# Design review: a minibinder against a peroxisomal multifunctional enzyme type 2-like protein

Target sequence: MGQTSDFDPNLLISHKFPEVAHSYSERDVILYALGVGACARDAVDENELKYVYHEDGQQFIQVLPTFAAVFAVASFDFQLPGLEYDPRLLLHGQQYIEIHKSFPSSGCIQNKASISGLHDKGKAAIVEIEIESYEKESGELLCKNRMTTYLRGAGGFSKSSEPYSYSKYPNQPVSAVKVPKSQPFVVFGDCTQPSQACNIYYYFLIEMIPRWRTHTYTDILQHLL

Starting binder sequence: GIRVYYFLVKFKDEDGEENRIKVKVEVTDDGTRINILVDVSNPKNAYLALPVGLALAGYAIRQ

Co-folded model of the target and the binder:
């Protein structure tokens, strides 16, 4: 089933998503750092310890920049007005992060979401969502996340002979870069099952971000299984 | 400059078939721009893309 004739891609790209607040604590920061392996090799490594401990108090720990993706995931309800898609066919292909200011060890984040890319690939649609995360009290921009998803089966909405293509950043490549077969790899863990290497991090994301568990990511994951 | 990290996660599913998740992490030297690309060999494992990609990116930026 293709898109209905009343789908207007220009209305989607101009849609204003609801702003959503997200709060985090030093505990959340520390759990994330431990979950991605901080201090796993050497519990007192000074280069790693700064993410989980500071002798003068938890407010002085440093926050890993990839924690920015936790803000974005926590706030986004993946509902795209007018664009019909099957959540079971959704594939997350790319996450891009810009750090504009170092993160406080705890705080409240205001997330503003918008469409930064929309492309008709015939059988599929590519949707890029940008989430700008502001520190609520100061109003300062902390980071931007761009999440690129492939909506298999959701294409075919172009109204002219040229495929519909919109990008907020037309001079920046948006397409995923293929991983070359011949490149050396660092295997993270000795994983022979997805549950061994990824479960702690997956568990932390699901447990720390209820929206992923209940509305956005958990629903998508359940449909993909 | 840009630092680039490549990861490969291999596992066997319940049918005995080998599955692969390939992750490429690009990080600018100042750490302000991070790009994470995930390629899942079998679409049934699509739900692993975000958690695996973010875990490996967090590992990579600590190197």
């Amino acid at each position: 089933m293709g898109q209905t004739s009343d789908f207007d891609p220009n209305l989607l790209i101009s849609h204003k998503f609801p702003e959503v607040a997200h709060s985090y604590s030093e505990r959340d920061v520390i759990l994330y750092a431990l979950g991605v392996g901080a201090c796993a090799r050497d519990a007192v490594d000074e280069n790693e310890l700064k993410y989980v401990y500071h002798e003068d108090g938890q407010q002085f720990i440093q926050v890993l920049p990839t924690f920015a993706a936790v803000f974005a995931v926590a706030s986004f309800d993946f509902q795209l007005p007018g664009l019909e898609y099957d959540p079971r066919l959704l594939l997350h292909g790319q996450q891009y992060i810009e750090i504009h200011k170092s993160f406080p060890s705890s705080g409240c984040i205001q997330n503003k979401a918008s469409i930064s890319g929309l492309h008709d690939k015939g059988k599929a649609a590519i949707v890029e969502i940008e989430i700008e995360s502001y520190e609520k009290e100061s109003g300062e921009l902390l980071c931007k996340n761009r999440m690129t998803t492939y909506l298999r089966g959701a294409g075919g909405f172009s109204k002219s002979s040229e495929p519909y293509s919109y990008s907020k950043y037309p001079n920046q490549p948006v397409s995923a870069v293929k991983v070359p077969k011949s490149q050396p790899f660092v295997v993270f863990g000795d994983c022979t099952q997805p549950s061994q290497a990824c479960n702690i991090y997956y568990y932390f994301l699901i447990e720390m971000i209820p929206r992923w568990r209940t509305h956005t990511y958990t629903d998508i994951l359940q449909h993909l299984l | 400059g840009i630092r680039v990290y490549y990861f490969l996660v291999k596992f066997k599913d319940e049918d005995g078939e080998e599955n692969r998740i390939k992750v490429k992490v690009e990080v600018t030297d100042d750490g302000t721009r991070i790009n994470i690309l995930v390629d899942v060999s079998n679409p049934k494992n699509a739900y692993l893309a975000l958690p695996v990609g973010l875990a490996l990116a967090g590992y990579a930026i600590r190197q």

The target is a peroxisomal multifunctional enzyme type 2-like N-terminal domain-containing protein from Pentapetalae, possibly a single domain of it. The 63-residue binder pairs its third strand with the target strand running from G93 to I99, while its first strand lies along target F185 and V186. Its helix rests against target P65, T66, A69, V73 and F188, and ends near target E48.

Every binding outcome here is a prediction drawn from a modeled interface, so neither structures nor outcomes are measured. Each candidate is compared with the reference, the best design so far, which is initially the starting binder. Residues belong to the binder unless marked as the target's.

1. The L8→K variant's predicted affinity for the target is about unchanged, and the edit is not kept. In the first strand, L8 only grazes target F185, V186 and V187. Lysine lies against target F185 and forms a backbone hydrogen bond with target V186, while the binder shifts and brings L54 onto target F204. These added contacts bring no evident benefit.

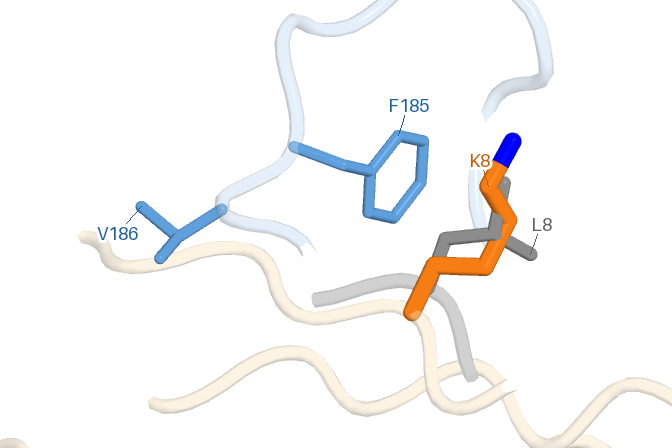
L8→K beside target F185 and V186, with the old side chain gray, the new one orange and target residues blue. Each close-up shows one of several predicted models, with close polar atoms joined by dashes; the text counts only contacts that most of the models share.

2. Judged against the reference, F7→I with R62→Q confers diminished predicted binding. F7, in the first strand, has little target contact, but R62 at the helix end forms a salt bridge with target E48 and hydrogen bonds to the backbone of target V36 and G37. Neutral glutamine cannot keep the salt bridge, a plausible cost. The candidate has no reliable pose, however, and either edit could be responsible.

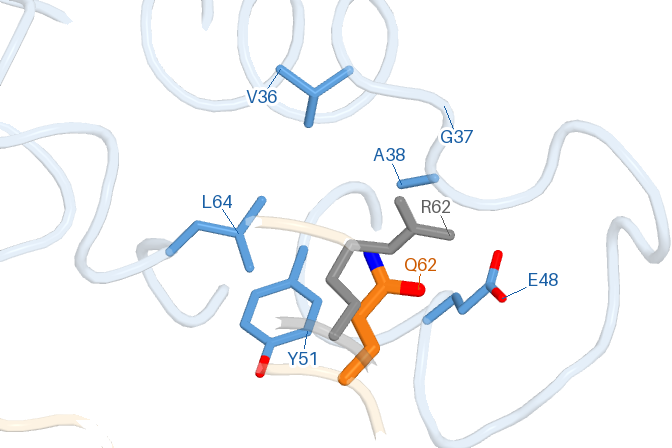
R62→Q with target V36, G37, A38, E48, Y51 and L64.

3. P51→M with R62→K is likely a large setback. P51, in the helix, only brushes target Y201, and methionine may need more room there. Lysine retains the charge at 62 but lacks arginine's broad, hydrogen-bonding guanidinium group. Both explanations are tentative, since the candidate cannot be placed with confidence.

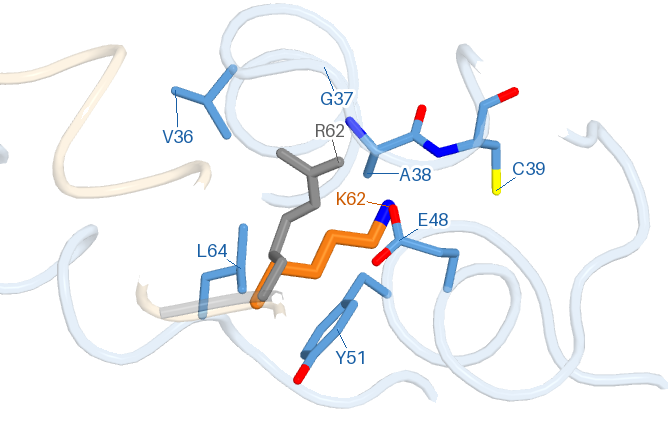
R62→K overlaid on the reference pose, near target V36, G37, E48 and L64.

4. The L48→W variant's predicted affinity falls sharply. L48 sits in the helix without a stable target contact, and the tryptophan variant yields no dependable pose. Lost contacts at 48 cannot explain this, though the bulky indole may crowd the interface or the binder's own fold.

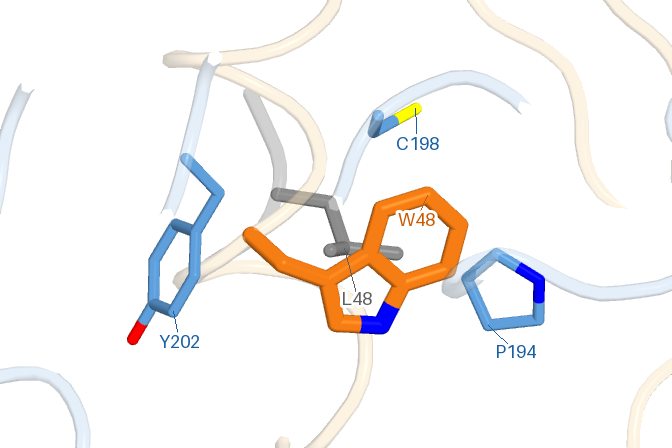
L48→W overlaid on the reference pose, near target P194, C198 and Y202.

5. Compared with the reference, F7→V with P51→L is predicted to bind much more weakly. F7 lightly touches target F185 and V186, as P51 does target Y201, and the positions of their replacements are uncertain. Losing the aromatic ring or enlarging residue 51 could disturb packing, but the pairing leaves the cause open.

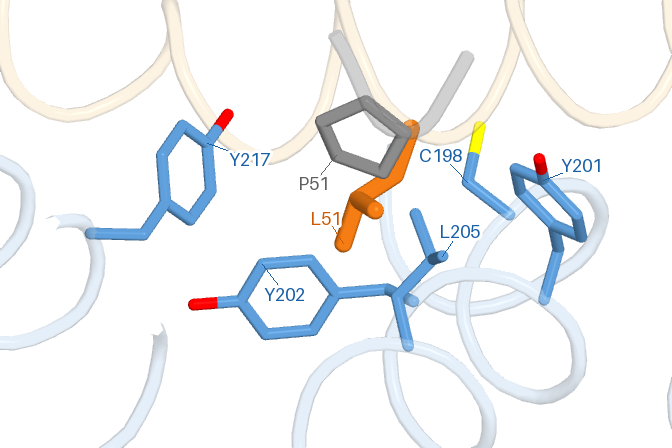
P51→L overlaid on the reference pose, near target Y201, Y202, L205 and Y217.

6. K22→R is likely a large improvement, and this candidate becomes the reference. In the second strand, lysine contacts only target V179, whereas arginine also reaches target K181 and F185. The charge is unchanged, so the gain plausibly comes from arginine's reach and its flat guanidinium group, which suits an aromatic neighbor. That apparently outweighs the nearby positive charge of target K181.

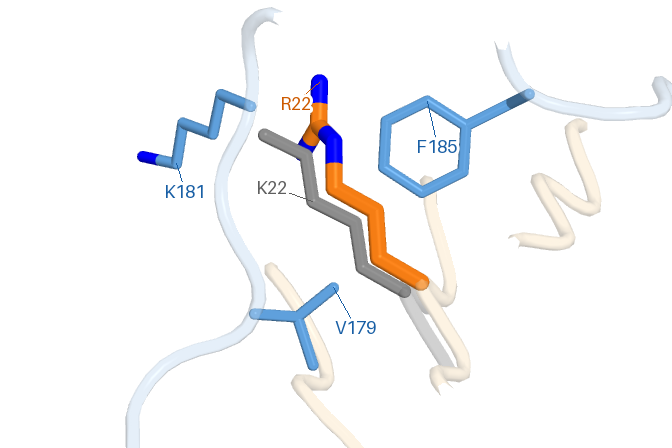
K22→R with target V179, K181 and F185.

7. With V38→I and Y47→P, predicted affinity increases, and both edits carry forward. Residue 38, in the third strand, keeps its backbone hydrogen bond with target G93. In the helix, Y47 has no persistent target contact, while proline skims target Y217, I220 and L224. Proline may suit the early part of the helix, or isoleucine may improve local packing, but neither effect is isolated.

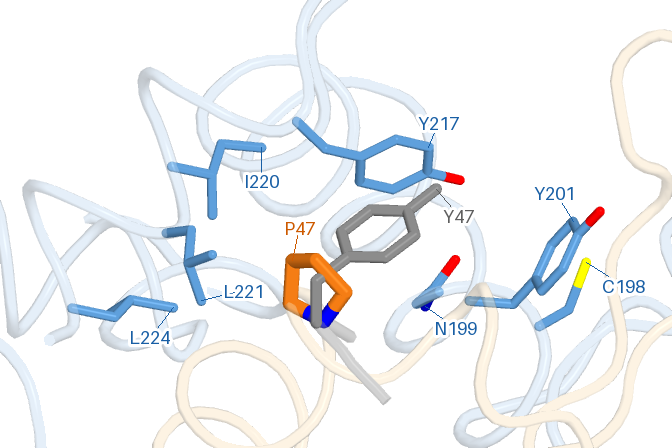
Y47→P among target residues including Y217, I220 and L224.

8. Judged against the reference, L37→K with I61→V confers weaker modeled binding. Lysine at 37, in the third strand, still rests on target Q94. The shorter valine in the helix keeps target P65 and T66 but loses target L64. The binder also shifts, separating Y6 from target Q183 and R22 from target K181, and breaking the backbone bond between L8 and target F188. The cost may therefore be spread across the interface.

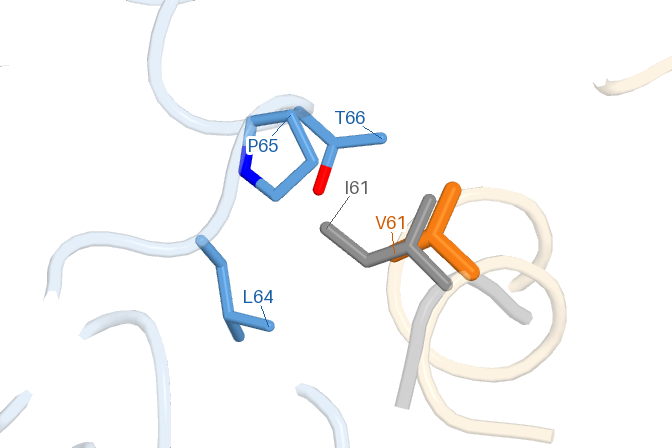
I61→V with target L64, P65 and T66.

9. F7→S with R33→I is likely a major setback. In the current reference, F7 lies against target V186 and F188, and R33 in the third strand against target Y96. Small, polar serine is a poor substitute on that hydrophobic surface, and isoleucine lacks arginine's reach. Either could matter, and no trustworthy pose emerges to distinguish them.

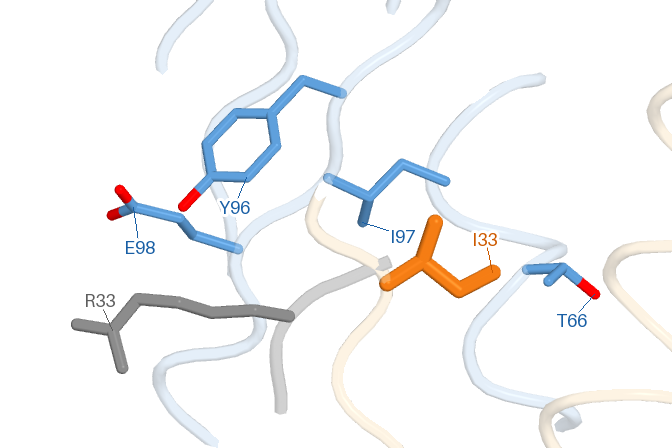
R33→I overlaid on the reference pose, near target T66, Y96, I97 and E98.

10. The P47→V variant's computed affinity drops steeply. Valine loses proline's light contacts with target Y217, I220 and L224, and the binder moves. K24, P43 and L50 find new partners, but Y6 loses target F185 and its backbone bond to target V186, which F7 also leaves. This loosening of the first strand may explain the decline.

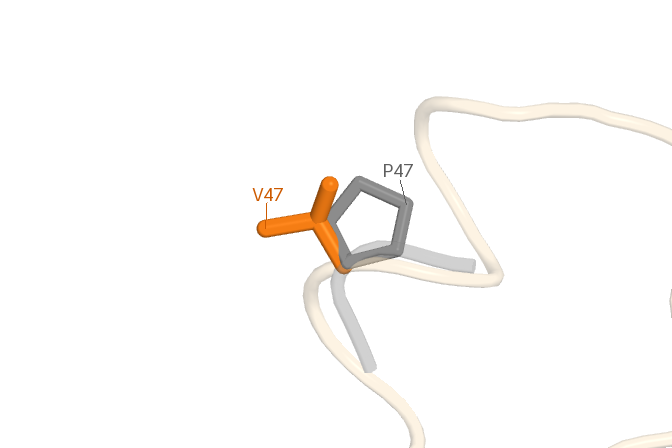
P47→V with the reference binder overlaid on the candidate's pose, and no target residue near enough to draw.

11. Relative to the reference, Y6→A with V52→A confers greatly diminished predicted binding. Alanine at 6 keeps the contact with target F185 and the backbone bond to target V186, but cannot reach target P180 and Q183 as tyrosine does. Despite new helix contacts, R22 loses target V179 and K181, and K10 loses its backbone bond to target F188. The missing ring is a plausible cause, although residue 52, with no lasting target contact in either form, may support the fold.

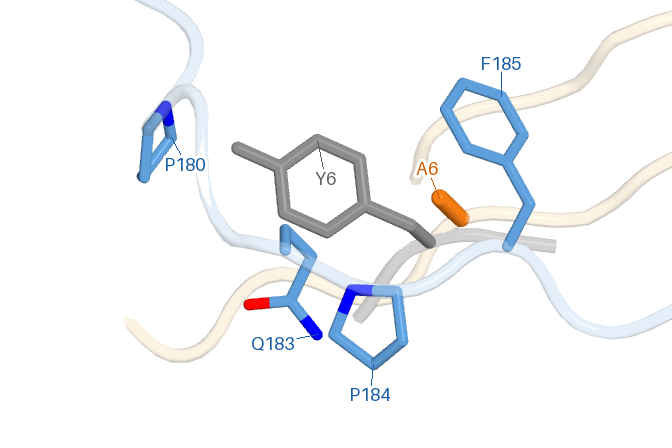
Y6→A with target P180, Q183, P184 and F185.

12. F7→L with I34→K is likely a severe setback. I34, in the third strand, pairs its backbone with target I97 and sets its side chain against target P65 and T66. Lysine could bury a charge there, while leucine at 7 removes the ring beside target F188. Without a reliable pose, both remain inferences.

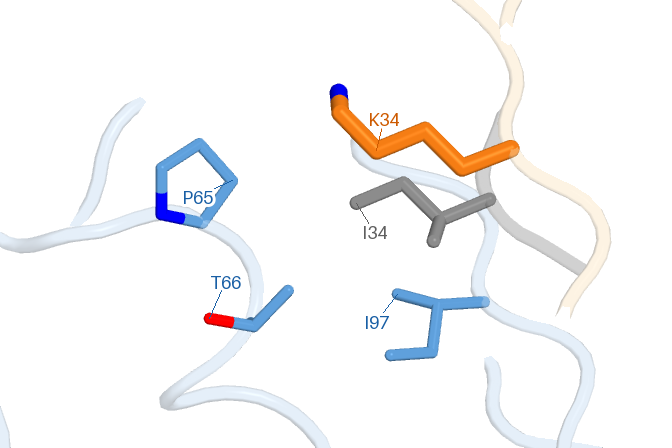
I34→K overlaid on the reference pose, near target P65, T66 and I97.

13. With R22→E and I36→V, predicted affinity decreases greatly. Glutamate keeps none of arginine's contacts with target V179, K181 and F185, even though its charge complements that lysine. Valine at 36 retains the backbone bond to target Q95 but loses the side-chain packing. F7 also parts from target V186, and K10 from target F188. The result fits a preference for reach over charge matching at 22, though I36→V may contribute.

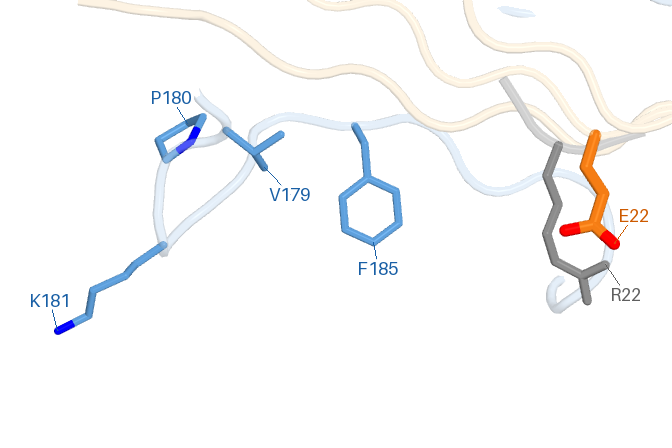
R22→E with target V179, P180, K181 and F185.

14. Against the reference, R33→L with L50→S is expected to bind far more weakly. R33 rests on target Y96, and L50 in the helix on target V73 and H92. Serine would remove much of the nonpolar surface at 50, and leucine would shorten and neutralize residue 33. The modeled placement is too uncertain to separate these effects.

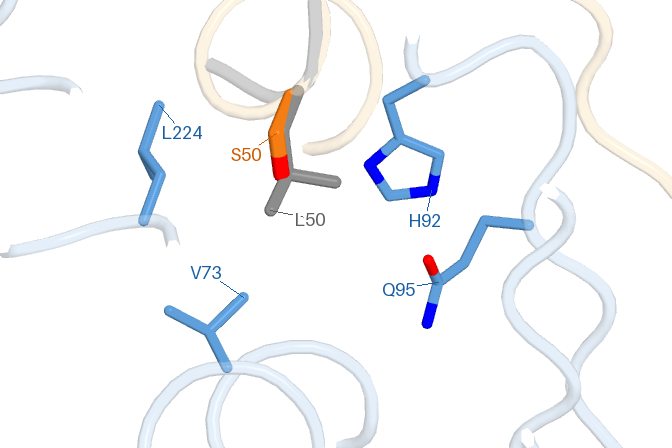
L50→S overlaid on the reference pose, near target V73, H92, Q95 and L224.

15. P47→L is likely a large setback. Leucine presses against target Y217 and L221, replacing proline's glancing contacts, while I61 loses target L64. These changes do not readily explain so large a decline. As valine also fares poorly, an ordinary aliphatic side chain seems unable to stand in for proline here.

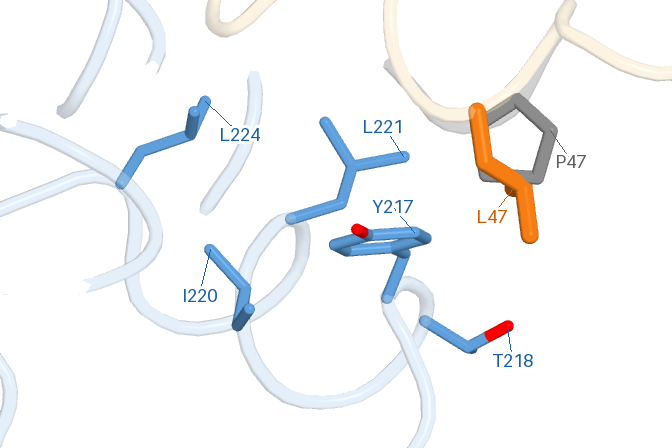
P47→L with target Y217, T218, I220, L221 and L224.

16. The variant with S41→D and G58→S has increased predicted affinity and becomes the reference. Loop residue 41 makes no stable target contact before or after. In the helix, G58 only grazes target Y32, V36 and T66, whereas serine settles against target V36. A55 also gains target V36, R33 gains target E98 and L50 gains target Q95. In exchange, I61 loses target L64 and T66, and R62 its hydrogen bond to target V36. Serine may fill a small gap, but an indirect effect of aspartate is also possible.

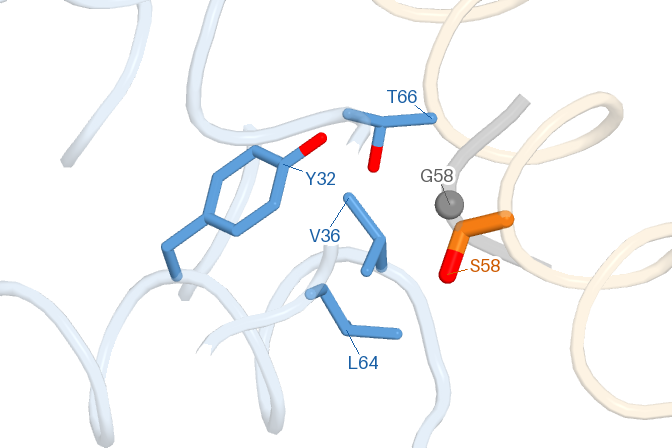
G58→S with target Y32, V36, L64 and T66.

17. Judged against the reference, P47→Y with L56→A confers no clear change in predicted binding, and neither edit is kept. The binder shifts, residue 47 trades target Y217 for target Q222, residue 56 loses target F188, and F7 loses target V186. Proline at 47 and leucine at 56 thus appear replaceable in this combination, although the edits could offset each other.

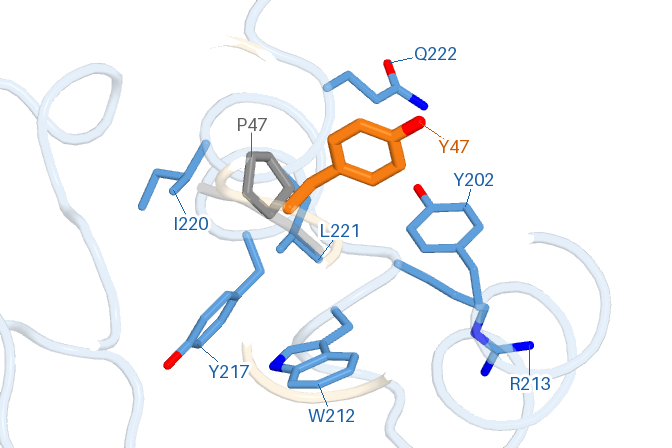
P47→Y among target residues including Y217, I220, L221 and Q222.

18. K10→Y is likely a wash, and the reference stands. Tyrosine keeps the first-strand backbone bond to target F188, adds one to target D190, and lies against target V187 and G189. Elsewhere R33 loses target E98 and P51 loses target L205, which may cancel the local gain.

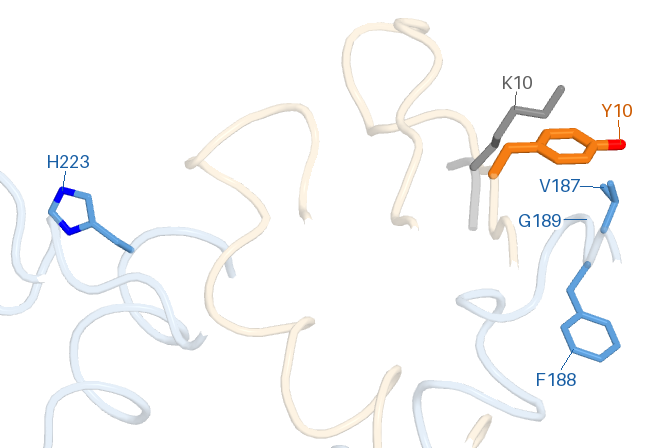
K10→Y with target V187, F188, G189 and H223.

The best design overall is candidate 16, which carries K22→R, V38→I, S41→D, Y47→P and G58→S. Its interface is modeled with confidence, and its predicted binding is far better than the starting binder's.

Final binder sequence: GIRVYYFLVKFKDEDGEENRIRVKVEVTDDGTRINILIDVDNPKNAPLALPVGLALASYAIRQ

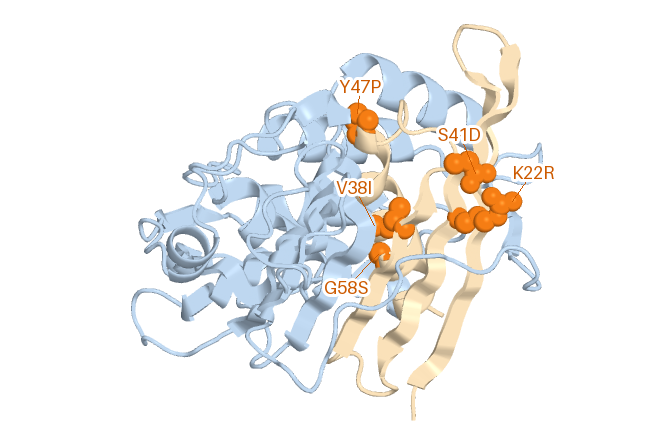
The final complex, with the target pale blue, the binder pale orange and side chains that differ from the start shown as orange spheres.

The predictions favor a binder that pairs with two target strands. T32, I34, I36 and I38 form backbone bonds along target G93 to I99, and Y6, L8 and K10 do so with target V186 and F188. The clearest side-chain preference is arginine at 22, spanning target V179, K181 and F185. Paired edits suggest, less firmly, keeping aromatic rings at 6 and 7, arginine at 33, and isoleucine at 34 and 36.

Along the helix, the favored design has nonpolar L50 against target H92 and W212, compact P51 against target Y201, small S58 against target V36, I61 against target P65, and R62 bridging to target E48. Support for these also comes from paired edits. Position 47 accepts proline, or tyrosine alongside L56→A. The predictions argue directly against valine or leucine at 47 and tryptophan at 48, and more tentatively against putting charged or small polar residues at nonpolar contacts. Extra local contact, as with lysine at 8 or tyrosine at 10, is not enough by itself to improve predicted binding.